# Swaps in a minibinder against a transcriptional regulator

The target was a transcriptional regulator, or possibly one domain of it.

Target sequence: MQETVQKKIISLCGSQSELARRLGKNSQTVSVWFRTQVASTEVLNACRVLDWQVTPHELRPDLYPNLTDGLPQQETAHAHNQP

Starting binder sequence: SVRFTEREKEYLRSLLRFAEHVLREGEVDASLIPGEDVYNAMSDEQKEVVEAALEAVAAFVNEGAREGLKRAIEALRAIIEQ

The two are predicted to dock like this:
């Protein structure tokens, strides 16, 4: 996982342990992901617990090559949350 | 040399299966990652052995360092055989 993405995740949730808690995973799983990559089956779950402030493209650009790949479809609620 | 109990060797066998899966498939499988309670109870020297294996996995995933991962797998097997 790129260092910039690691720092962004820690800024958003506070720690690797907190990310693991949100996901229902043990902390060693998240530690391994930070050193390697998020498992393909867990990318969308990780994005969801980070409120989509980290995108599937940022976590796994090899699986989600376009910036908006894997993002939820735009709804009225999404329009209210635009930066 | 660093020694491991039989319970700790079961942890190393799980780590070995994880590393072998990564070498074979080129992908991380979260279900193969061993539990943290055994790791957390290890000594600093024992943790360094585990960390060296995880660093070899990371180098393979991030940089394609295949031979380094093969050597780490052989080293884990040797420790388990002690």
């Amino acid at each position: 996982m790129q260092e910039t993405v690691q720092k962004k995740i820690i800024s958003l949730c506070g720690s690797q342990s907190e990310l693991a808690r949100r996901l229902g995973k043990n902390s060693q799983t998240v530690s391994v992901w930070f050193r390697t990559q998020v498992a393909s089956t867990e990318v969308l779950n990780a994005c969801r617990v980070l409120d989509w402030q980290v995108t599937p493209h940022e976590l796994r650009p090899d699986l989600y090559p376009n910036l908006t790949d894997g993002l939820p479809q735009q709804e009225t609620a999404h329009a209210h949350n635009q930066p | 040399s660093v020694r491991f109990t039989e319970r700790e060797k079961e942890y190393l066998r799980s780590l070995l299966r994880f590393a072998e899966h990564v070498l074979r498939e080129g992908e991380v499988d979260a279900s193969l990652i061993p539990g943290e309670d055994v790791y957390n109870a290890m000594s600093d020297e024992q943790k360094e052995v585990v960390e060296a294996a995880l660093e070899a996995v990371a180098a393979f995933v991030n940089e394609g360092a295949r031979e380094g991962l093969k050597r780490a797998i052989e080293a884990l097997r040797a420790i388990i055989e002690q």

All structures and binding outcomes described here were predicted by computer, and none was measured in an experiment.

## S31D, L69F and A78E

The variant carrying S31D, L69F and A78E was predicted to be helpful relative to the starting design. In a binder loop, S31 had made no lasting contact, whereas D31 grazed target K25, plausibly drawn by its positive charge. Binder positions 69 and 78, in helix 4, stayed off the interface. No single swap could be credited, and all three were carried forward in the reference, the best design so far and the basis for the next variant.

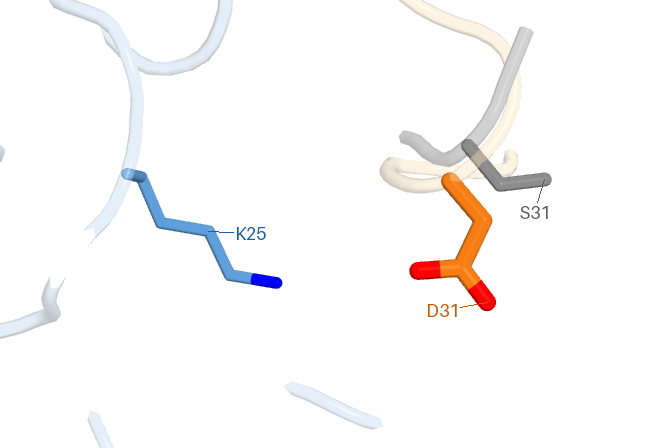
S31D near target K25, with the old side chain in gray, the new one in orange and the target residue in blue. Only one of the repeated predictions is pictured each time, with dashes for its possible hydrogen bonds; the description keeps to bonds found in a majority of the models.

## A30F and E36L

The predicted effect of A30F with E36L was strongly negative. In the reference, the binder's loop residue A30 rested against target W33, while E36 in binder helix 2 lay against target N26 and S27 and hydrogen-bonded to the latter. The variant could not be placed reliably on the target. Phenylalanine may have been too bulky, and a leucine side chain cannot form hydrogen bonds. Neither swap was kept.

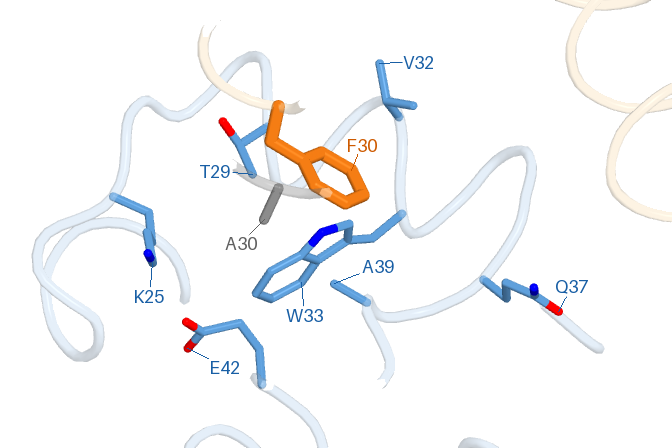
A30F with surrounding target residues, including T29, V32 and W33.

## A53M, A65G and E81A

Together, A53M, A65G and E81A were predicted to be harmful, so the reference stood. These binder positions, in helix 3, a loop and helix 4 respectively, had no persistent contact with the target before or after. Elsewhere, binder I33 lost its packing against target Q28, but the contacts did not show how the swaps led to that.

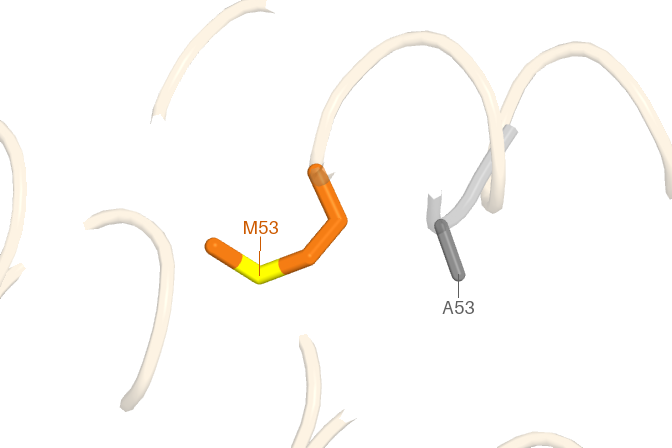
A53M, with no target residue near enough to be drawn.

## P34E and A65G

Pairing P34E with A65G had a large positive predicted effect, and this variant became the reference. Both swaps lay in binder loops. P34 had brushed target N26 and Q28, E34 made no lasting contact, and position 65 remained off the interface.

The gains appeared at other binder residues: Y11 settled against target Q28, V28 against target T36 and A30 against target V32. In exchange, A30 left target W33 and binder I33 loosened from target V32. Removing a rigid proline may have let the loop seat itself differently, although P34E was never tested alone.

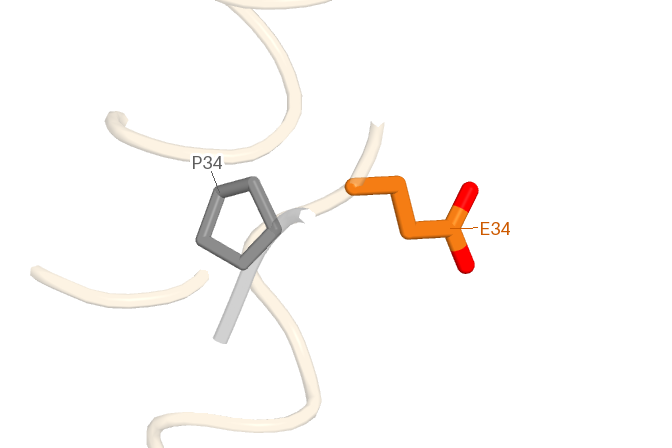
P34E, with no target residue within drawing distance.

## V28Q, A30H and N62Y

The swaps V28Q, A30H and N62Y were predicted to be very harmful and were dropped. In the binder loop, V28 had nestled against target T36 and Q37; glutamine hydrogen-bonded to them instead and leaned on target V32. Binder H30 lost the alanine's contacts with target T29 and V32. In binder helix 3, Y62 made only glancing contacts where N62 had bonded to the backbone of target R35. The binder shifted, losing its salt bridge from D31 to target K25, which suggested that the larger side chains did not fit the original arrangement.

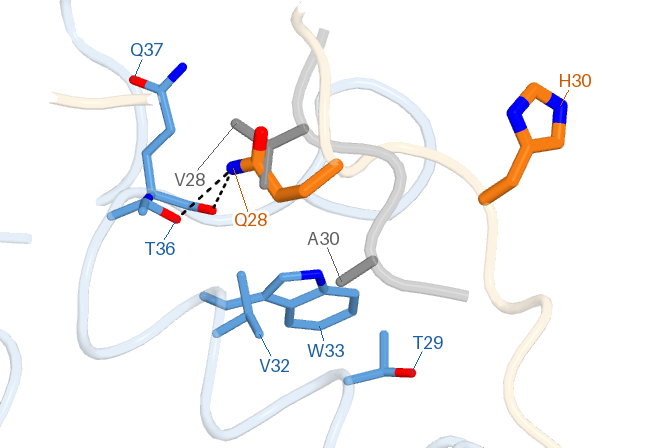
V28Q and A30H beside target T29, V32, W33, T36 and Q37.

## Y11L, E55Q and V61N

For Y11L, E55Q and V61N, the predicted effect was sharply negative, leaving the reference in place. Y11 in binder helix 1 had both pressed against and hydrogen-bonded to target Q28, which the shorter leucine, lacking a hydroxyl, hardly reached. In binder helix 3, position 55 still only skimmed target R35, and N61 kept the valine's contact with target T36 while trading packing for a hydrogen bond at target Q37. Losing the tyrosine's hold and making position 61 polar were both plausible costs.

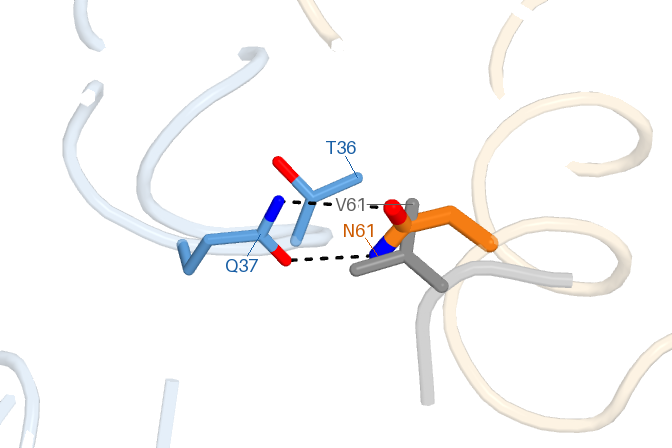
V61N next to target T36 and Q37.

## V28Y and A30Q

Combining V28Y and A30Q was predicted to be highly harmful. The reference's small loop residues had fitted against the target, V28 at target T36 and Q37 and A30 at target T29 and V32. With both enlarged, no dependable binding arrangement emerged, so crowding was a reasonable but unconfirmed explanation. The variant was discarded.

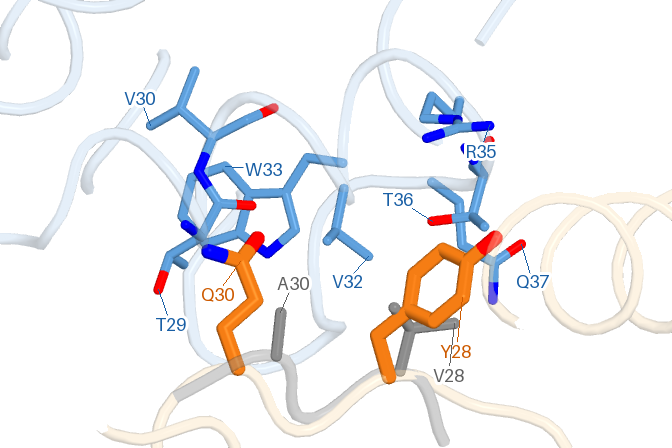
V28Y and A30Q laid onto the reference pose, near target T29, V32, T36 and Q37.

## F18D and I33K

F18D and I33K gave a strongly negative predicted effect and were not retained. F18 in binder helix 1 had covered target V32, whereas D18 only grazed target N26 and T29. The light contacts of binder loop position 33 moved from target Q28 and V32 to target G24 and N26. The whole binder repositioned, and its V28 left target T36 and Q37. Charged side chains were probably poor replacements around the target's nonpolar V32.

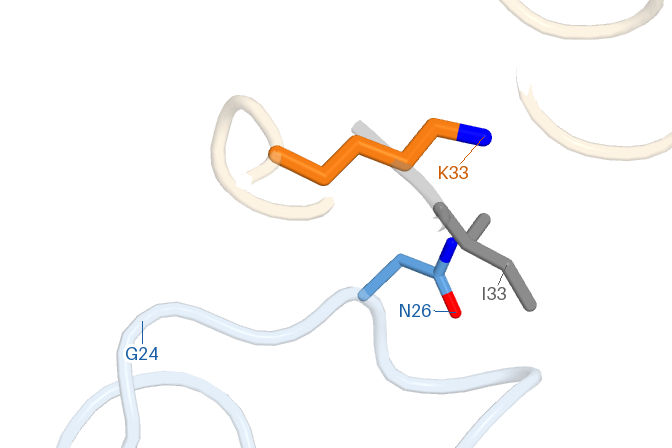
I33K near target G24 and N26, with the old binder laid onto the new pose.

## E36D and E51P

The variant with E36D and E51P was predicted to be severely harmful, and the reference was unchanged. Binder E36 had hydrogen-bonded to the backbone of target S27 and Q28, and E51 in binder helix 3 had formed a salt bridge with target R35. The variant's placement was too uncertain to read new contacts. Aspartate has a shorter reach, while proline removed a charge and may have distorted the helix.

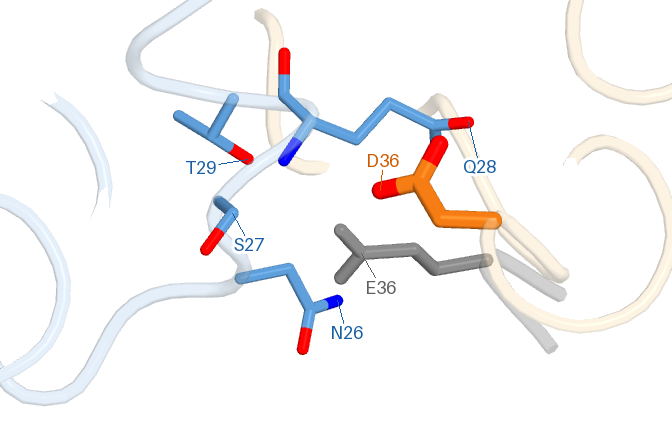
E36D laid onto the reference pose, beside target N26, S27, Q28 and T29.

## I33F and E36D

With I33F and E36D, the predicted effect was markedly negative, and both were dropped. Binder D36 hydrogen-bonded to target S27 but lacked the glutamate's bond to target Q28 and its packing on both residues. Binder F33 bonded through its backbone to target N26, replacing the isoleucine's faint contacts. Binder Y11 and A30 also lost their packing. Keeping the negative charge at position 36 was apparently not enough, though the larger loop residue could also have been responsible.

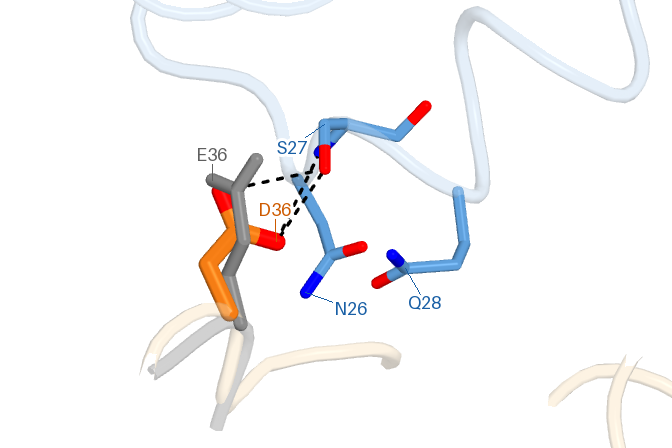
E36D near target N26, S27 and Q28, with the old binder laid onto the new pose.

## A53M and E55D

A53M and E55D, both in binder helix 3, were predicted to be harmless, leaving the design about level with the reference. Position 53 stayed out of contact. Binder D55 formed a salt bridge with target R35, which E55 had only brushed, and binder L54 also came to rest against that arginine. The added contacts brought no clear predicted gain, perhaps because binder E51 already offered R35 a counter-charge. The swaps were not carried forward.

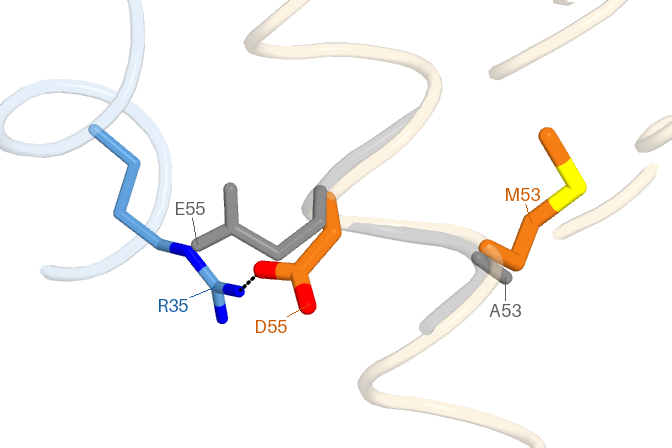
E55D and A53M, shown with target R35.

## A30R, D31E and Y39W

The set A30R, D31E and Y39W was predicted to be very harmful and was left behind. Binder R30 still lay against target T29 and V32, but the pose moved. In the reference, binder D31 had a close salt bridge with target K25 and a hydrogen bond to target T29, despite the like charge of target E42 nearby; E31 held neither. W39 in binder helix 2 lost the tyrosine's slight touch on target Q28. The longer acid may have fitted poorly, or the neighboring arginine may have displaced it.

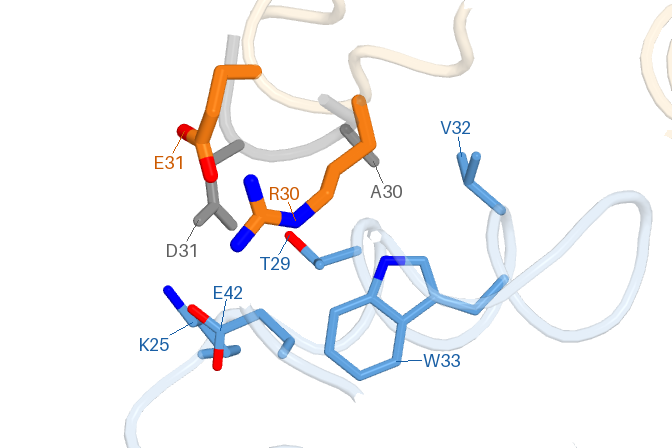
A30R and D31E among target K25, T29, V32, W33 and E42.

## A30M and D31H

Introducing A30M and D31H had a large negative predicted effect, so the reference remained. No trustworthy complex was obtained. Histidine removed the negative charge that had paired with target K25, and methionine needed more room than alanine beside target T29 and V32. Either could have unseated the binder loop.

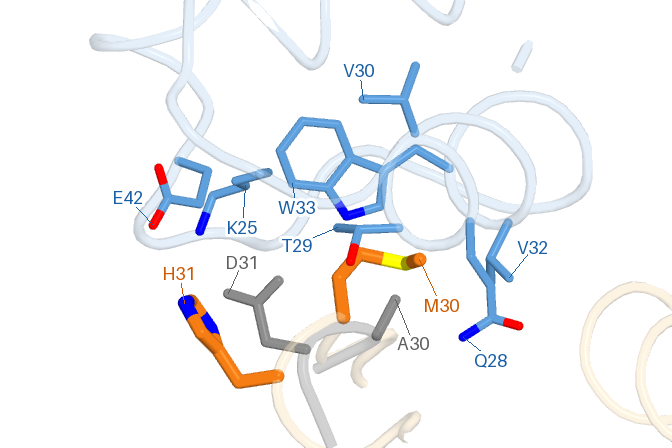
A30M and D31H laid onto the reference pose, near target K25, T29, V32 and E42.

## A30L, D31Q and A58W

A30L, D31Q and A58W were together predicted to be highly harmful, and none was kept. This variant also lacked a well-defined position on the target. It enlarged binder residue 30, neutralized the partner of target K25, and put a bulky ring in binder helix 3 where A58 had sat against target R35. Those possible costs could not be separated.

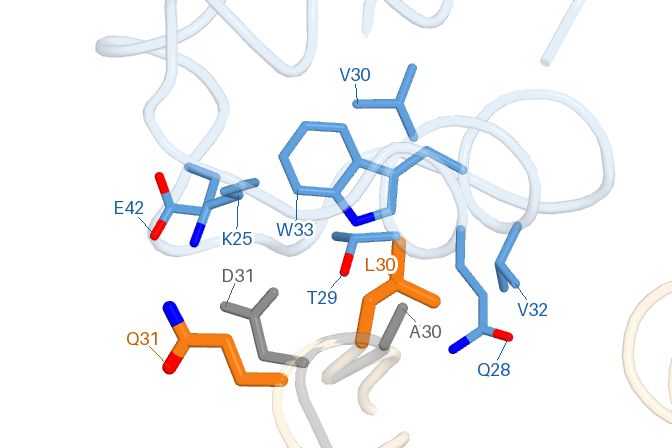
A30L and D31Q overlaid on the reference pose, with target K25, T29, V32 and W33.

## E27L, E36R and N62S

The predicted effect of E27L, E36R and N62S was strongly negative, and the reference held. Binder loop residue L27 leaned on target A39 in place of the glutamate's hydrogen bond to target S40. Binder R36 still reached target S27 and Q28 but no longer bonded to their backbone, and binder S62 lost the asparagine's bond to the backbone of target R35. Binder V28 and V61 both came away from target T36. New contacts elsewhere, such as binder L54 with target V32, apparently did not compensate.

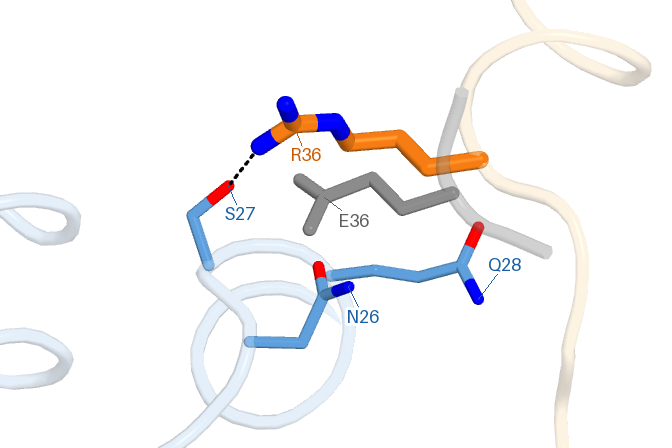
E36R beside target N26, S27 and Q28.

## E36K and A58L

E36K with A58L was predicted to be very harmful and was rejected. Binder K36 stayed against target S27 and Q28 and made hydrogen bonds there, though not the glutamate's bonds to their backbone. These residues begin a target helix, where exposed backbone NH groups generally suit an acid better than a base. Binder L58 kept the contact with target R35 and extended to target T36, possibly crowding out binder V28 and V61, which both lost that threonine.

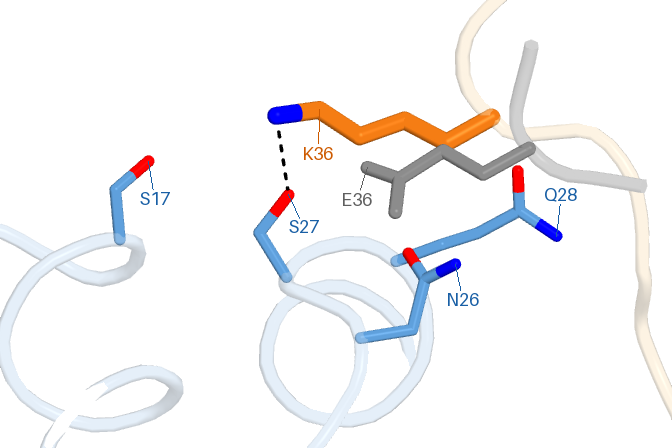
E36K with target S17, N26, S27 and Q28.

## V28N, E51Q and E55Q

Swapping in V28N, E51Q and E55Q gave a sharply negative predicted effect, so the reference was retained. Binder N28 hydrogen-bonded to target T36 and Q37 but gave up the valine's packing against T36. At target R35, binder Q51 offered a neutral hydrogen bond in place of a salt bridge, and binder Q55 lost an already faint contact. Binder V61 also left target T36, and binder N62 lost its bond to the R35 backbone. Hydrogen bonds seemed a poor substitute for nonpolar fit and charge pairing here.

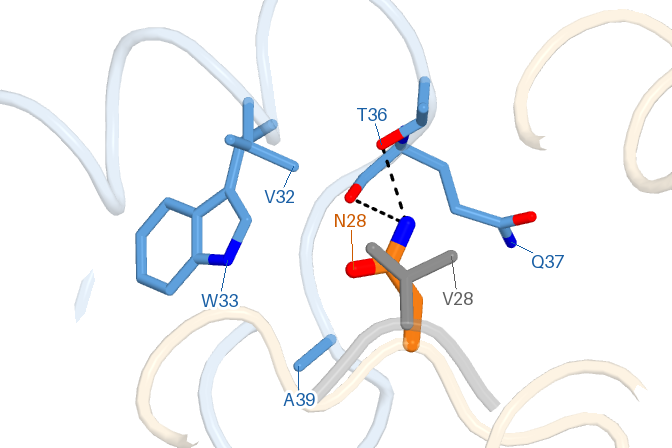
V28N among target V32, W33, T36, Q37 and A39.

## E36S and V61Q

The pair E36S and V61Q was predicted to be severely harmful and was not adopted. Binder S36 touched target Q28 but was presumably too short to make the glutamate's bonds to the target backbone. Binder Q61 kept the valine's contact with target Q37 but not with T36. Binder N62 lost its bond to target R35, although binder L54 gained contact with target V32.

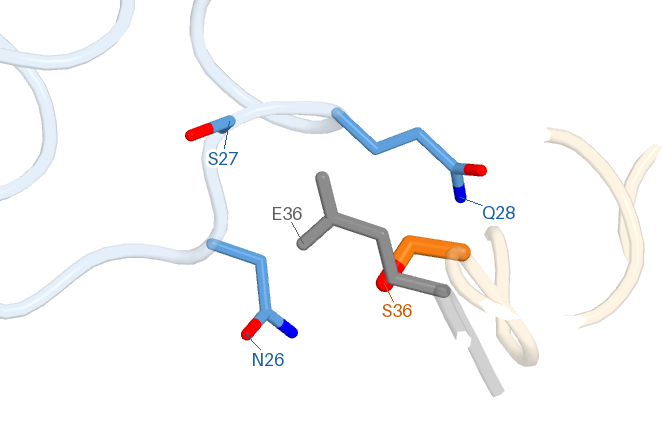
E36S near target N26, S27 and Q28.

## Final design: S31D, P34E, A65G, L69F and A78E

The best design overall was the reference formed by adding P34E and A65G to S31D, L69F and A78E. Their combined predicted effect was strongly positive relative to the start, and the interface was modelled with confidence.

Final binder sequence: SVRFTEREKEYLRSLLRFAEHVLREGEVDADLIEGEDVYNAMSDEQKEVVEAALEAVAAFVNEGGREGFKRAIEALREIIEQ

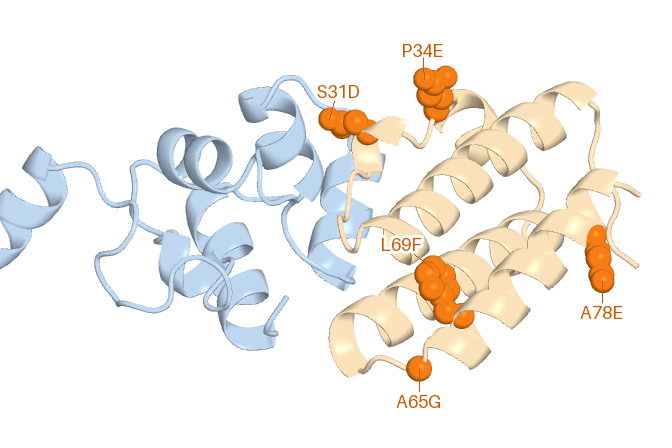
The whole final complex, with the target in pale blue, the binder in pale orange and the side chains that differ from the start as orange spheres.

## What the predictions favored

Every variant combined swaps, so the preferences at single positions were inferences. The predictions favored compact nonpolar residues on the binder: A30 against target T29 and V32, V28 and V61 against target T36 and Q37, and A58 against target R35. Aromatic rings suited binder helix 1, with Y11 at target Q28 and F18 at target V32.

Around this packing, the predictions favored well-placed acids on the binder: D31 for target K25 and T29, E36 for the backbone of target S27 and Q28, E51 for target R35, and E27 for target S40. Binder N62 supplied a hydrogen bond to the target's R35 backbone.

The swaps to avoid, judging by the predictions, were those that enlarged binder positions 30 or 58, made 28 or 61 polar, removed the helix 1 aromatics, or replaced N62 or the interface acids, even with an acid of another length. New hydrogen bonds did not rescue variants that gave up these contacts.